Mutating a minibinder against a conserved protein from Alphaproteobacteria

The target is a conserved protein from Alphaproteobacteria, possibly a single domain of it: MDGMTLNDFILQEPIWLRSWLFWLMFINTASILFAFTRQEAHWVLTAWLANLLFMPMLFAEFGYTRILGLSHIVFWTPLLVYLWRRRAGIELRSISGAYLWALFASNGLSLVIDYIDLARYLAGDGALT

The starting design is a minibinder of 63 residues: FRRMLKRMLRLHQADLERLKAELQELIDNAQTPEDEEEVISYAIMVPFDKFTIHVYKVALGEA

Two binder helices lie against the target. The first rests Met4, Leu5 and Met8 on target Met57, and brings Asp15, Arg18 and Leu19 to a polar patch formed by target Thr5, Asn7 and Asp8. The second lays Met45, Phe48, Phe51 and Val55 along a mostly hydrophobic surface that includes target Phe22, Met25, Leu49 and Leu53. Residues belong to the binder unless introduced as the target's, and the parent is the best design so far. All structures and outcomes here are computed predictions, with no experimental measurement behind them.

1. Problem: Asp15 hydrogen-bonds to target Thr5 and Asn7, and Leu19 rests on target Asn7. What do Asp15→Glu and Leu19→Tyr do? Solution: Predicted binding is stronger, and this design becomes the parent. Glu15 keeps the hydrogen bonds, though it still sits near the like charge of target Asp8. Tyr19 lies against target Asn7, Asp8 and Leu11 and hydrogen-bonds to that aspartate's side chain and backbone. A ring with a hydroxyl probably suits this partly polar patch, but either mutation may contribute.

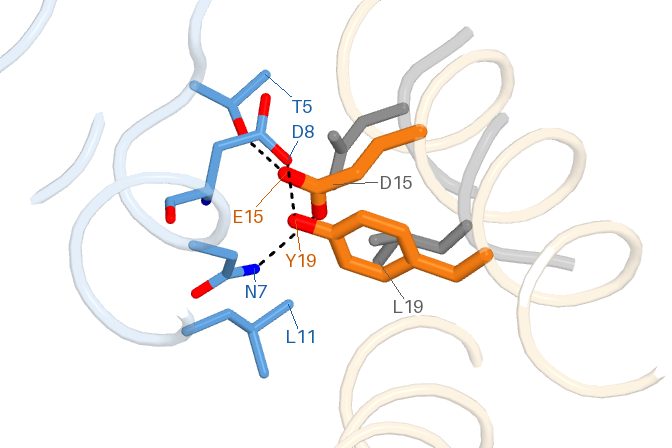
Asp15→Glu and Leu19→Tyr, with old side chains gray, new ones orange, and target Thr5, Asn7, Asp8 and Leu11 blue. The close-ups each come from a single predicted structure, whose polar contacts are dashed; the text counts only contacts that most of the models share.

2. Problem: Glu15 and Tyr19 hold the polar patch, Glu37 touches target Ile15, and Ala30 has no lasting contact. How do Glu15→Ala, Tyr19→Leu, Ala30→Pro and Glu37→Gln fare? Solution: Predicted affinity is much lower. Ala15 touches only target Thr5, Leu19 grazes the surface, and Pro30 and Gln37 have no steady partner. The lost hydrogen bonds are a likely cause.

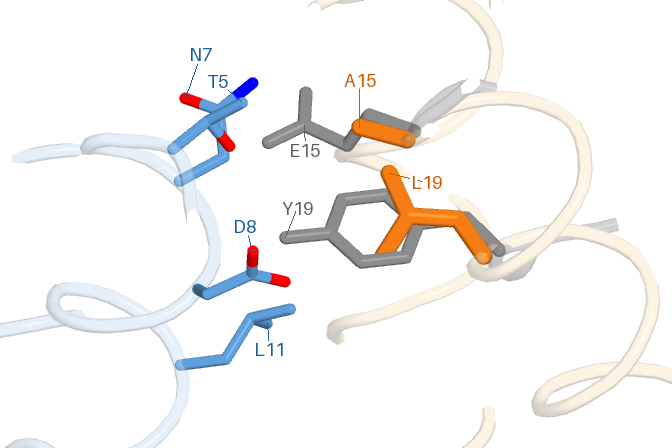
Tyr19→Leu and Glu15→Ala beside target Thr5, Asn7, Asp8 and Leu11.

3. Problem: Ser41 hydrogen-bonds to target Arg18, and Tyr56 to the backbone of target Leu52 and Leu53. What follows from Ser41→Asp and Tyr56→Trp? Solution: Predicted affinity decreases. Asp41 forms a salt bridge with target Arg18 but leaves target Phe22, while Trp56 covers target Leu53, Pro56 and Met57 without the backbone bonds. The new contacts apparently fail to repay those lost.

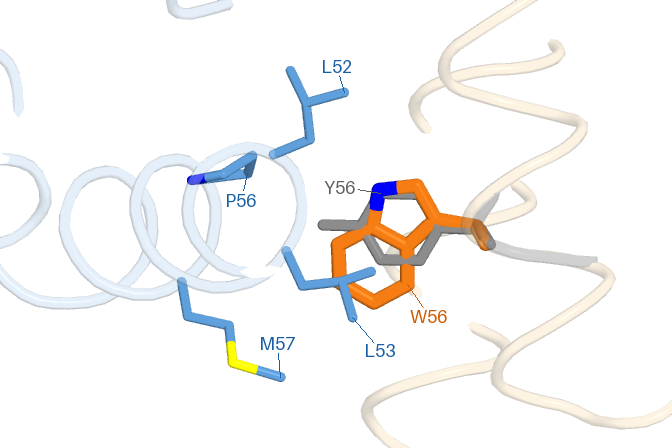
Tyr56→Trp with target Leu52, Leu53, Pro56 and Met57.

4. Problem: Leu5 touches target Met57, Ser41 meets target Arg18 and Phe22, and Tyr42 leans on target Leu11. What about Leu5→Met, Ser41→Asp and Tyr42→Lys? Solution: Predicted binding is far weaker. The binder cannot be placed reliably, so no contacts are available to explain why.

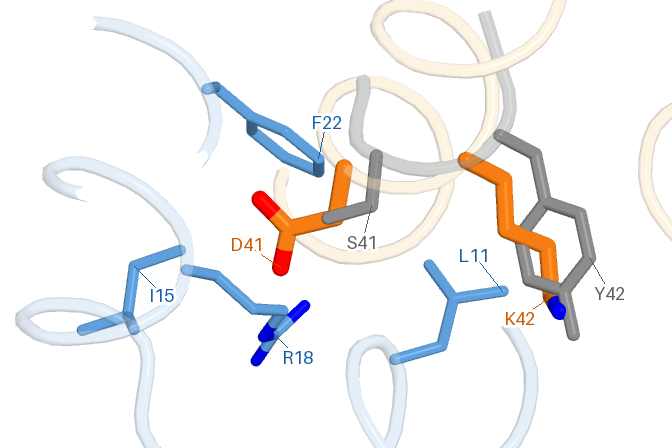
Ser41→Asp and Tyr42→Lys overlaid on the parent's pose, near target Leu11, Arg18 and Phe22.

5. Problem: Ser41 and Tyr42 have those same partners, and Phe48 sits against target Met25, Trp48 and Leu52. What comes of Ser41→Phe, Tyr42→Lys and Phe48→His? Solution: Predicted affinity increases, and all three mutations carry forward. Phe41 spreads over target Ile15, Arg18, Ser19 and Phe22, Lys42 keeps target Leu11, and His48 retains only target Met25. Glu37 gains a salt bridge to target Arg18, and Asp49 a hydrogen bond to target Asn7. The broad packing of Phe41 plausibly helps, though its share is not isolated.

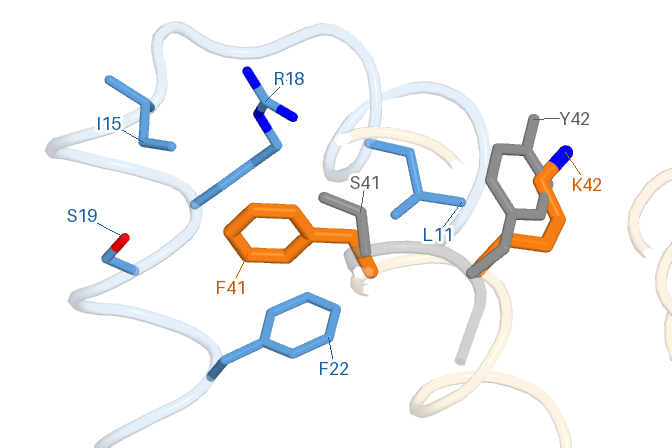
Ser41→Phe and Tyr42→Lys with target Leu11, Ile15, Arg18, Ser19 and Phe22.

6. Problem: Tyr19 bonds to target Asp8, Phe41 spans target Ile15 and Phe22, His48 touches target Met25, and Thr52 grazes target Leu52. How do Tyr19→Met, Phe41→Asp, His48→Phe and Thr52→Gln perform? Solution: The predicted effect is strongly negative. Phe48 recovers its earlier contacts, Gln52 settles on target Leu52, and Asp41 pairs with target Arg18. These gains seem too small to offset the loss of Tyr19's hydrogen bonds and the packing on target Ile15.

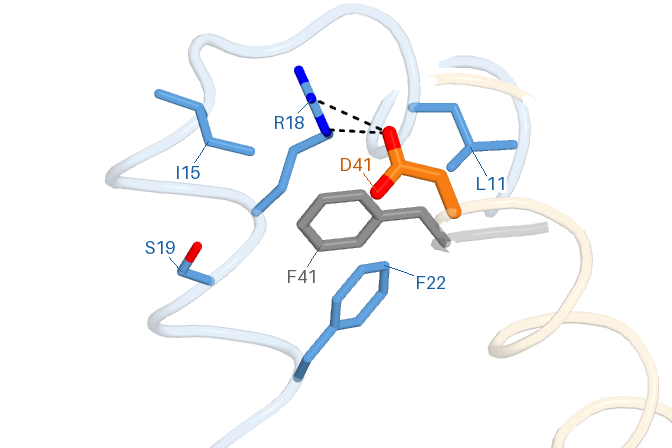
Phe41→Asp among target Leu11, Ile15, Arg18 and Phe22.

7. Problem: Phe41 covers the surface around target Arg18, and Tyr56 bonds to the target's backbone. What happens with Phe41→Ile and Tyr56→Gln? Solution: Predicted affinity decreases sharply, and no dependable pose emerges. Removing rings from separate parts of the second helix may leave it poorly anchored.

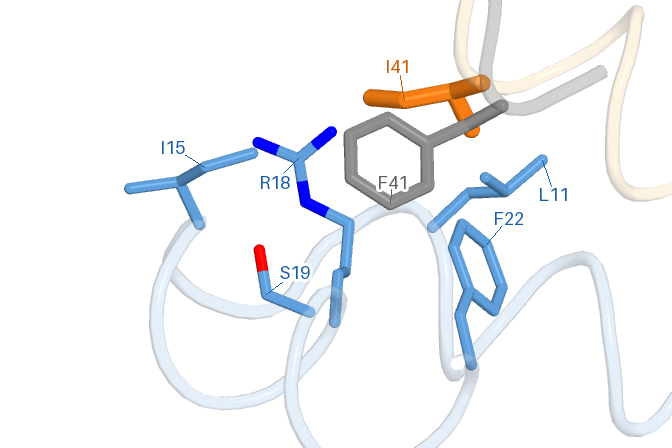
Phe41→Ile with target Ile15, Arg18, Ser19 and Phe22.

8. Problem: Arg7 brushes target Ala60, Glu37 and Phe41 both meet target Ile15 and Arg18, and Asp49 bonds to target Asn7. What do Arg7→Lys, Glu37→Ile, Phe41→Tyr and Asp49→Pro bring? Solution: Predicted binding is much weaker. Tyr41 keeps most of the ring's contacts, but Lys7 and Ile37 have no steady partner and Pro49 only skims target Asn7. Lost polar contacts may matter, and proline, which lacks a backbone NH, could distort the helix.

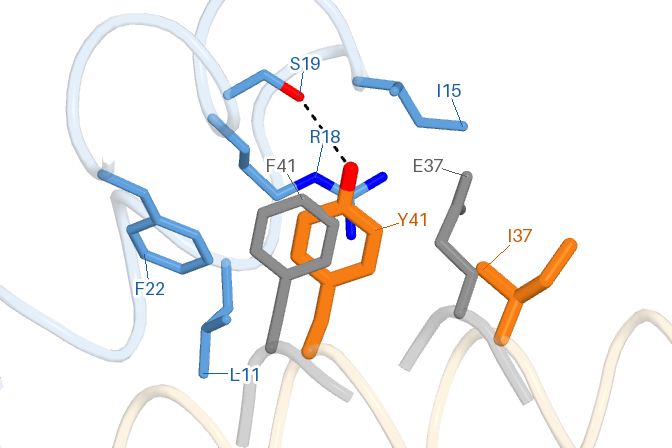
Phe41→Tyr and Glu37→Ile near target Ile15, Arg18 and Phe22.

9. Problem: Phe41 reaches from target Ile15 to Phe22, Lys42 touches target Leu11, and Phe51 meets target Ile32, Leu49 and Leu52. What results from Phe41→Gln, Lys42→Tyr and Phe51→Trp? Solution: Predicted affinity is far lower. Gln41 hydrogen-bonds to target Arg18 but gives up target Ile15 and Ser19, Tyr42 keeps target Leu11, and Trp51 loses target Ile32. Reduced hydrophobic coverage is a plausible reason.

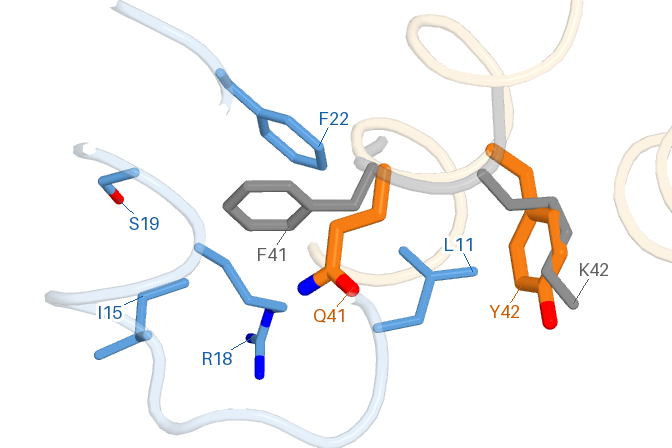
Phe41→Gln and Lys42→Tyr beside target Leu11, Ile15, Arg18 and Phe22.

10. Problem: Binder Leu11 and His54 lack steady contacts, while Glu37 and Phe41 share target Ile15 and Arg18. How do Leu11→His, Glu37→Gln, Phe41→Asp and His54→Leu fare? Solution: There is a large negative predicted effect. The binder shifts, moving Phe1, Met4 and Leu5 from target Met57 to target Leu53. Asp41 pairs with target Arg18, Leu54 reaches target Ile32, His11 grazes target Thr5, and Gln37 disengages. A salt bridge again seems a poor substitute for the ring.

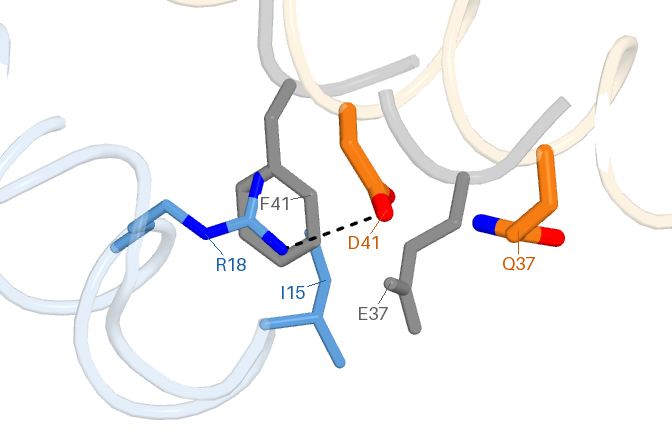
Phe41→Asp and Glu37→Gln by target Ile15 and Arg18, with the parent overlaid on this design's pose.

11. Problem: Tyr19 bonds to target Asp8, and Phe41 lies across target Arg18 and Phe22. What do Tyr19→His and Phe41→Asp do? Solution: Predicted affinity decreases greatly. The binder sits differently, with Asp41 against target Val81 and salt-bridged to target Arg85, while His19 has no lasting contact. This suggests that the replaced side chains together help set the parent's position.

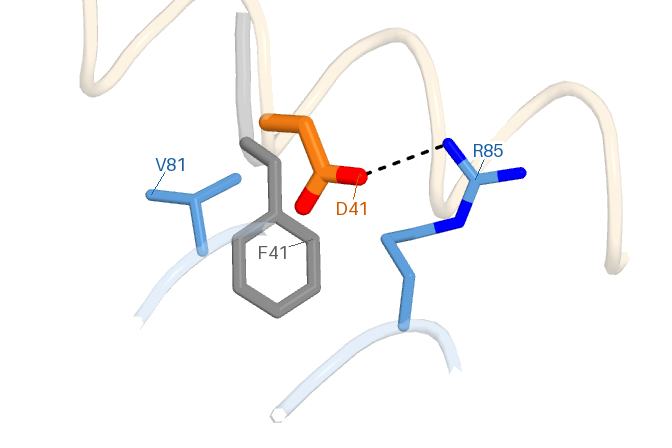
Phe41→Asp by target Val81 and Arg85, with the parent superimposed.

12. Problem: Lys42 rests on target Leu11, and Tyr56 bonds to the backbone of target Leu52 and Leu53. What about Lys42→Phe and Tyr56→Leu? Solution: Much weaker binding is predicted. The pose moves, leaving Phe42 without a steady partner and Leu56 just brushing target Leu70. Leucine's side chain cannot hydrogen-bond, which may release this end of the helix.

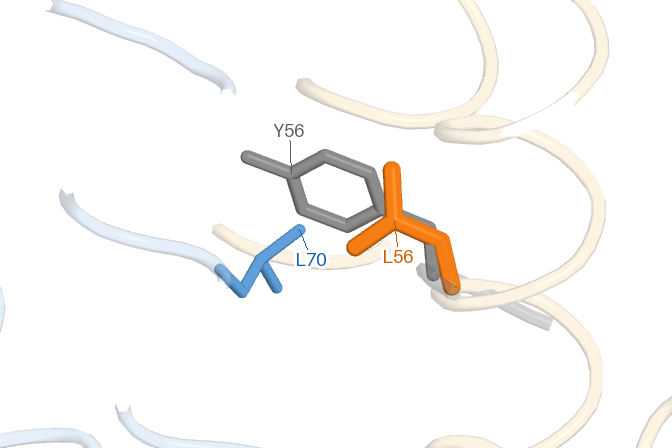
Tyr56→Leu near target Leu70, with the parent superimposed.

13. Problem: Arg7 grazes target Ala60, Glu15 bonds to target Thr5 and Asn7, Ile44 touches target Phe22, and Tyr56 holds the target's backbone. What follows from Arg7→Ile, Glu15→Asn, Ile44→Ala and Tyr56→Leu? Solution: Predicted affinity is much lower. The binder adopts another pose, in which the new residues offer only a faint contact between Leu56 and target Leu70. Shortening side chains on both helices probably removes too much support.

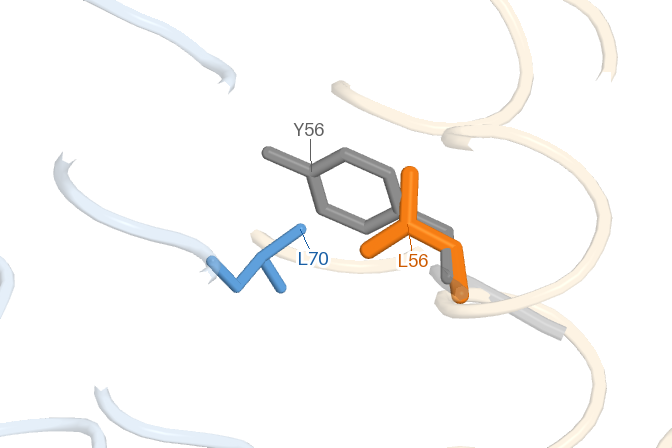
Tyr56→Leu and target Leu70, with the parent overlaid on this design's pose.

14. Problem: Tyr19 and Met45 share target Asn7 and Leu11, Phe41 and Met45 share target Phe22, and Phe51 meets target Ile32, Leu49 and Leu52. How do Tyr19→Met, Phe41→Ile, Met45→Tyr and Phe51→Leu perform? Solution: The predicted effect is heavily negative. With no trustworthy pose the cause stays open, although it appears that hydrophobic character alone cannot replace shape and hydrogen bonding.

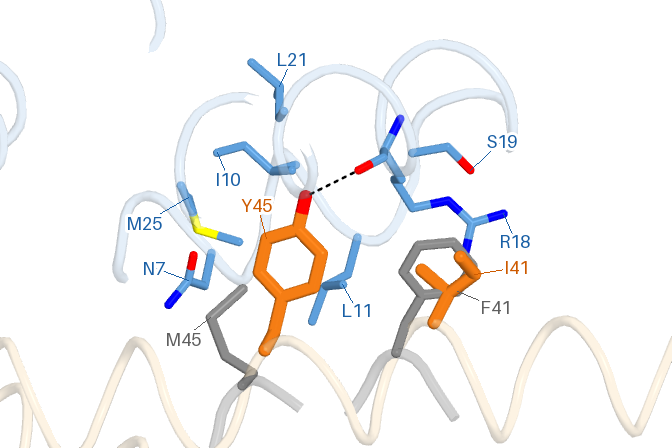
Met45→Tyr and Phe41→Ile among target Asn7, Ile10, Leu11 and Arg18.

15. Problem: Arg7 skims target Ala60, Glu37 and Phe41 engage target Ile15 and Arg18, and Asp49 bonds to target Asn7. What comes of Arg7→Glu, Glu37→Asp, Phe41→Met and Asp49→Pro? Solution: Predicted binding is far weaker. The placement is too uncertain to read contacts from, but the missing ring and a proline within the helix are reasonable suspects.

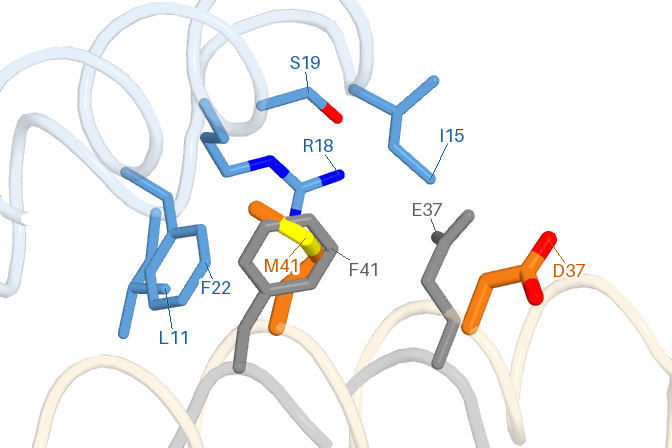
Phe41→Met and Glu37→Asp with target Ile15, Arg18 and Phe22.

16. Problem: Phe1 touches target Met57, Phe41 covers target Ile15, Arg18, Ser19 and Phe22, and Tyr56 bonds to the target's backbone. What do Phe1→Trp, Phe41→Met and Tyr56→Gln bring? Solution: Predicted affinity decreases steeply. Trp1 stays on target Met57, but Met41 retains only target Ile15 and Phe22, and Gln56 makes glancing contacts without the backbone bonds. Methionine may cover too little surface, and glutamine may lack tyrosine's reach.

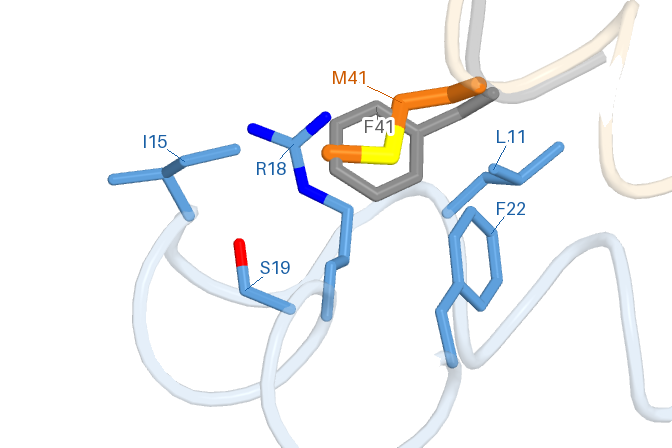
Phe41→Met beside target Ile15, Arg18, Ser19 and Phe22.

17. Problem: Phe1 rests on target Met57, Pro47 has no steady contact, Asp49 bonds to target Asn7, and Val55 meets target Leu49 and Leu53. What happens with Phe1→Trp, Pro47→Gly, Asp49→Val and Val55→Thr? Solution: Predicted affinity is higher, making this design the parent. Trp1 and Thr55 keep the old partners, Gly47 has none, and Val49 only brushes target Asn7. Met45 regains target Ile10 and Phe51 regains target Thr29, while Glu37 loses its salt bridge and Phe41 loses target Ser19. These exchanges do not clearly explain the gain; removing proline may let the helix settle better.

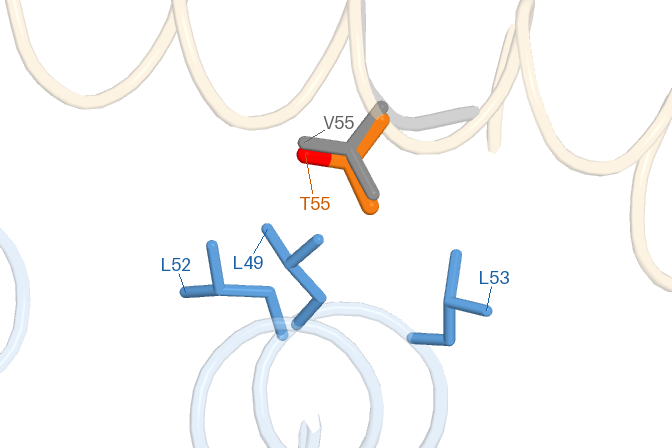
Val55→Thr with target Leu49, Leu52 and Leu53.

18. Problem: Trp1 touches target Met57, binder Arg18 and Tyr19 both engage target Asp8, and His48 meets target Met25. How do Trp1→Tyr, Arg18→Asn, Tyr19→Asn and His48→Tyr fare? Solution: Predicted binding is much weaker, and no reliable placement is found. Losing both the arginine's salt bridge and the tyrosine's hold on target Asp8 is one possible cause.

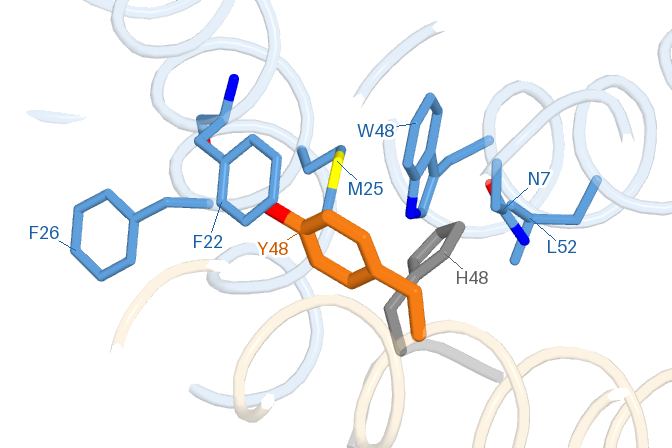
His48→Tyr overlaid on the parent's pose, near target Phe22, Met25, Trp48 and Leu52.

19. Problem: Binder Arg18 pairs with target Asp8, Phe41 covers target Ile15, Arg18 and Phe22, and Thr55 touches target Leu49 and Leu53. What results from Arg18→Glu, Phe41→Glu and Thr55→Val? Solution: The predicted effect is strongly negative. In a shifted pose, Glu18 has no steady partner, Glu41 pairs with target Arg85, and Val55 meets target Leu70, Leu118 and Leu122. Repulsion from target Asp8 and loss of the ring could both disfavor the original site.

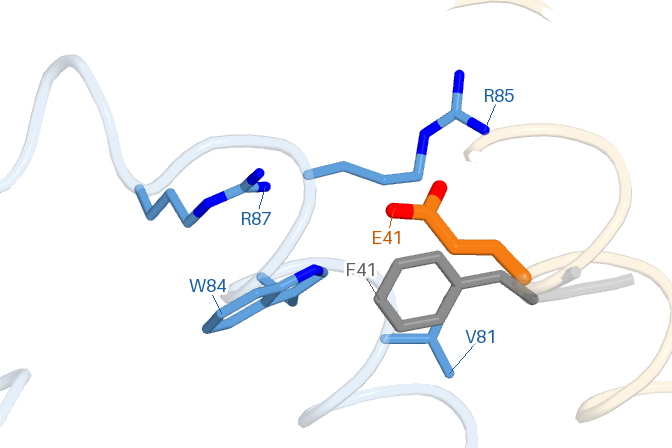
Phe41→Glu by target Val81, Trp84, Arg85 and Arg87, with the parent superimposed.

Design 17 is the best overall, with far stronger predicted binding than the start: WRRMLKRMLRLHQAELERYKAELQELIDNAQTPEDEEEVIFKAIMVGHVKFTIHTYKVALGEA

It carries Phe1→Trp, Asp15→Glu, Leu19→Tyr, Ser41→Phe, Tyr42→Lys, Pro47→Gly, Phe48→His, Asp49→Val and Val55→Thr, and its interface is predicted with confidence.

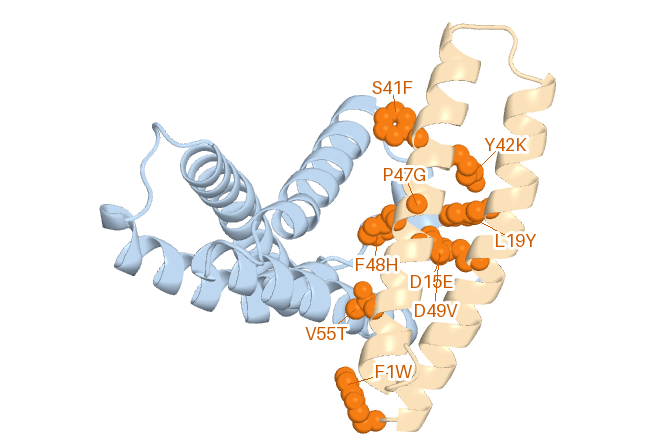
The final complex, with the target pale blue, the binder pale orange, and side chains that differ from the start as orange spheres.

For this target, the predictions favor hydrophobic packing flanked by hydrogen bonds, though each preference is inferred from mutations made in groups. At the polar patch they favor Glu15 for target Thr5 and Asn7, with a positive Arg18 and the ring and hydroxyl of Tyr19 for target Asp8. On the second helix they favor phenylalanine at 41, across target Ile15, Arg18 and Phe22, and tyrosine at 56, reaching the backbone of target Leu52 and Leu53. Nonpolar Ile44, Met45 and Phe51 fill the space between, while Trp1, Met4, Leu5 and Met8 gather on target Met57.

The predictions disfavor every tested design that replaces Tyr19, Phe41 or Tyr56. They also argue against an acid at 41 even when it forms a salt bridge, against proline at 49, and against giving up the positive charge that faces target Asp8.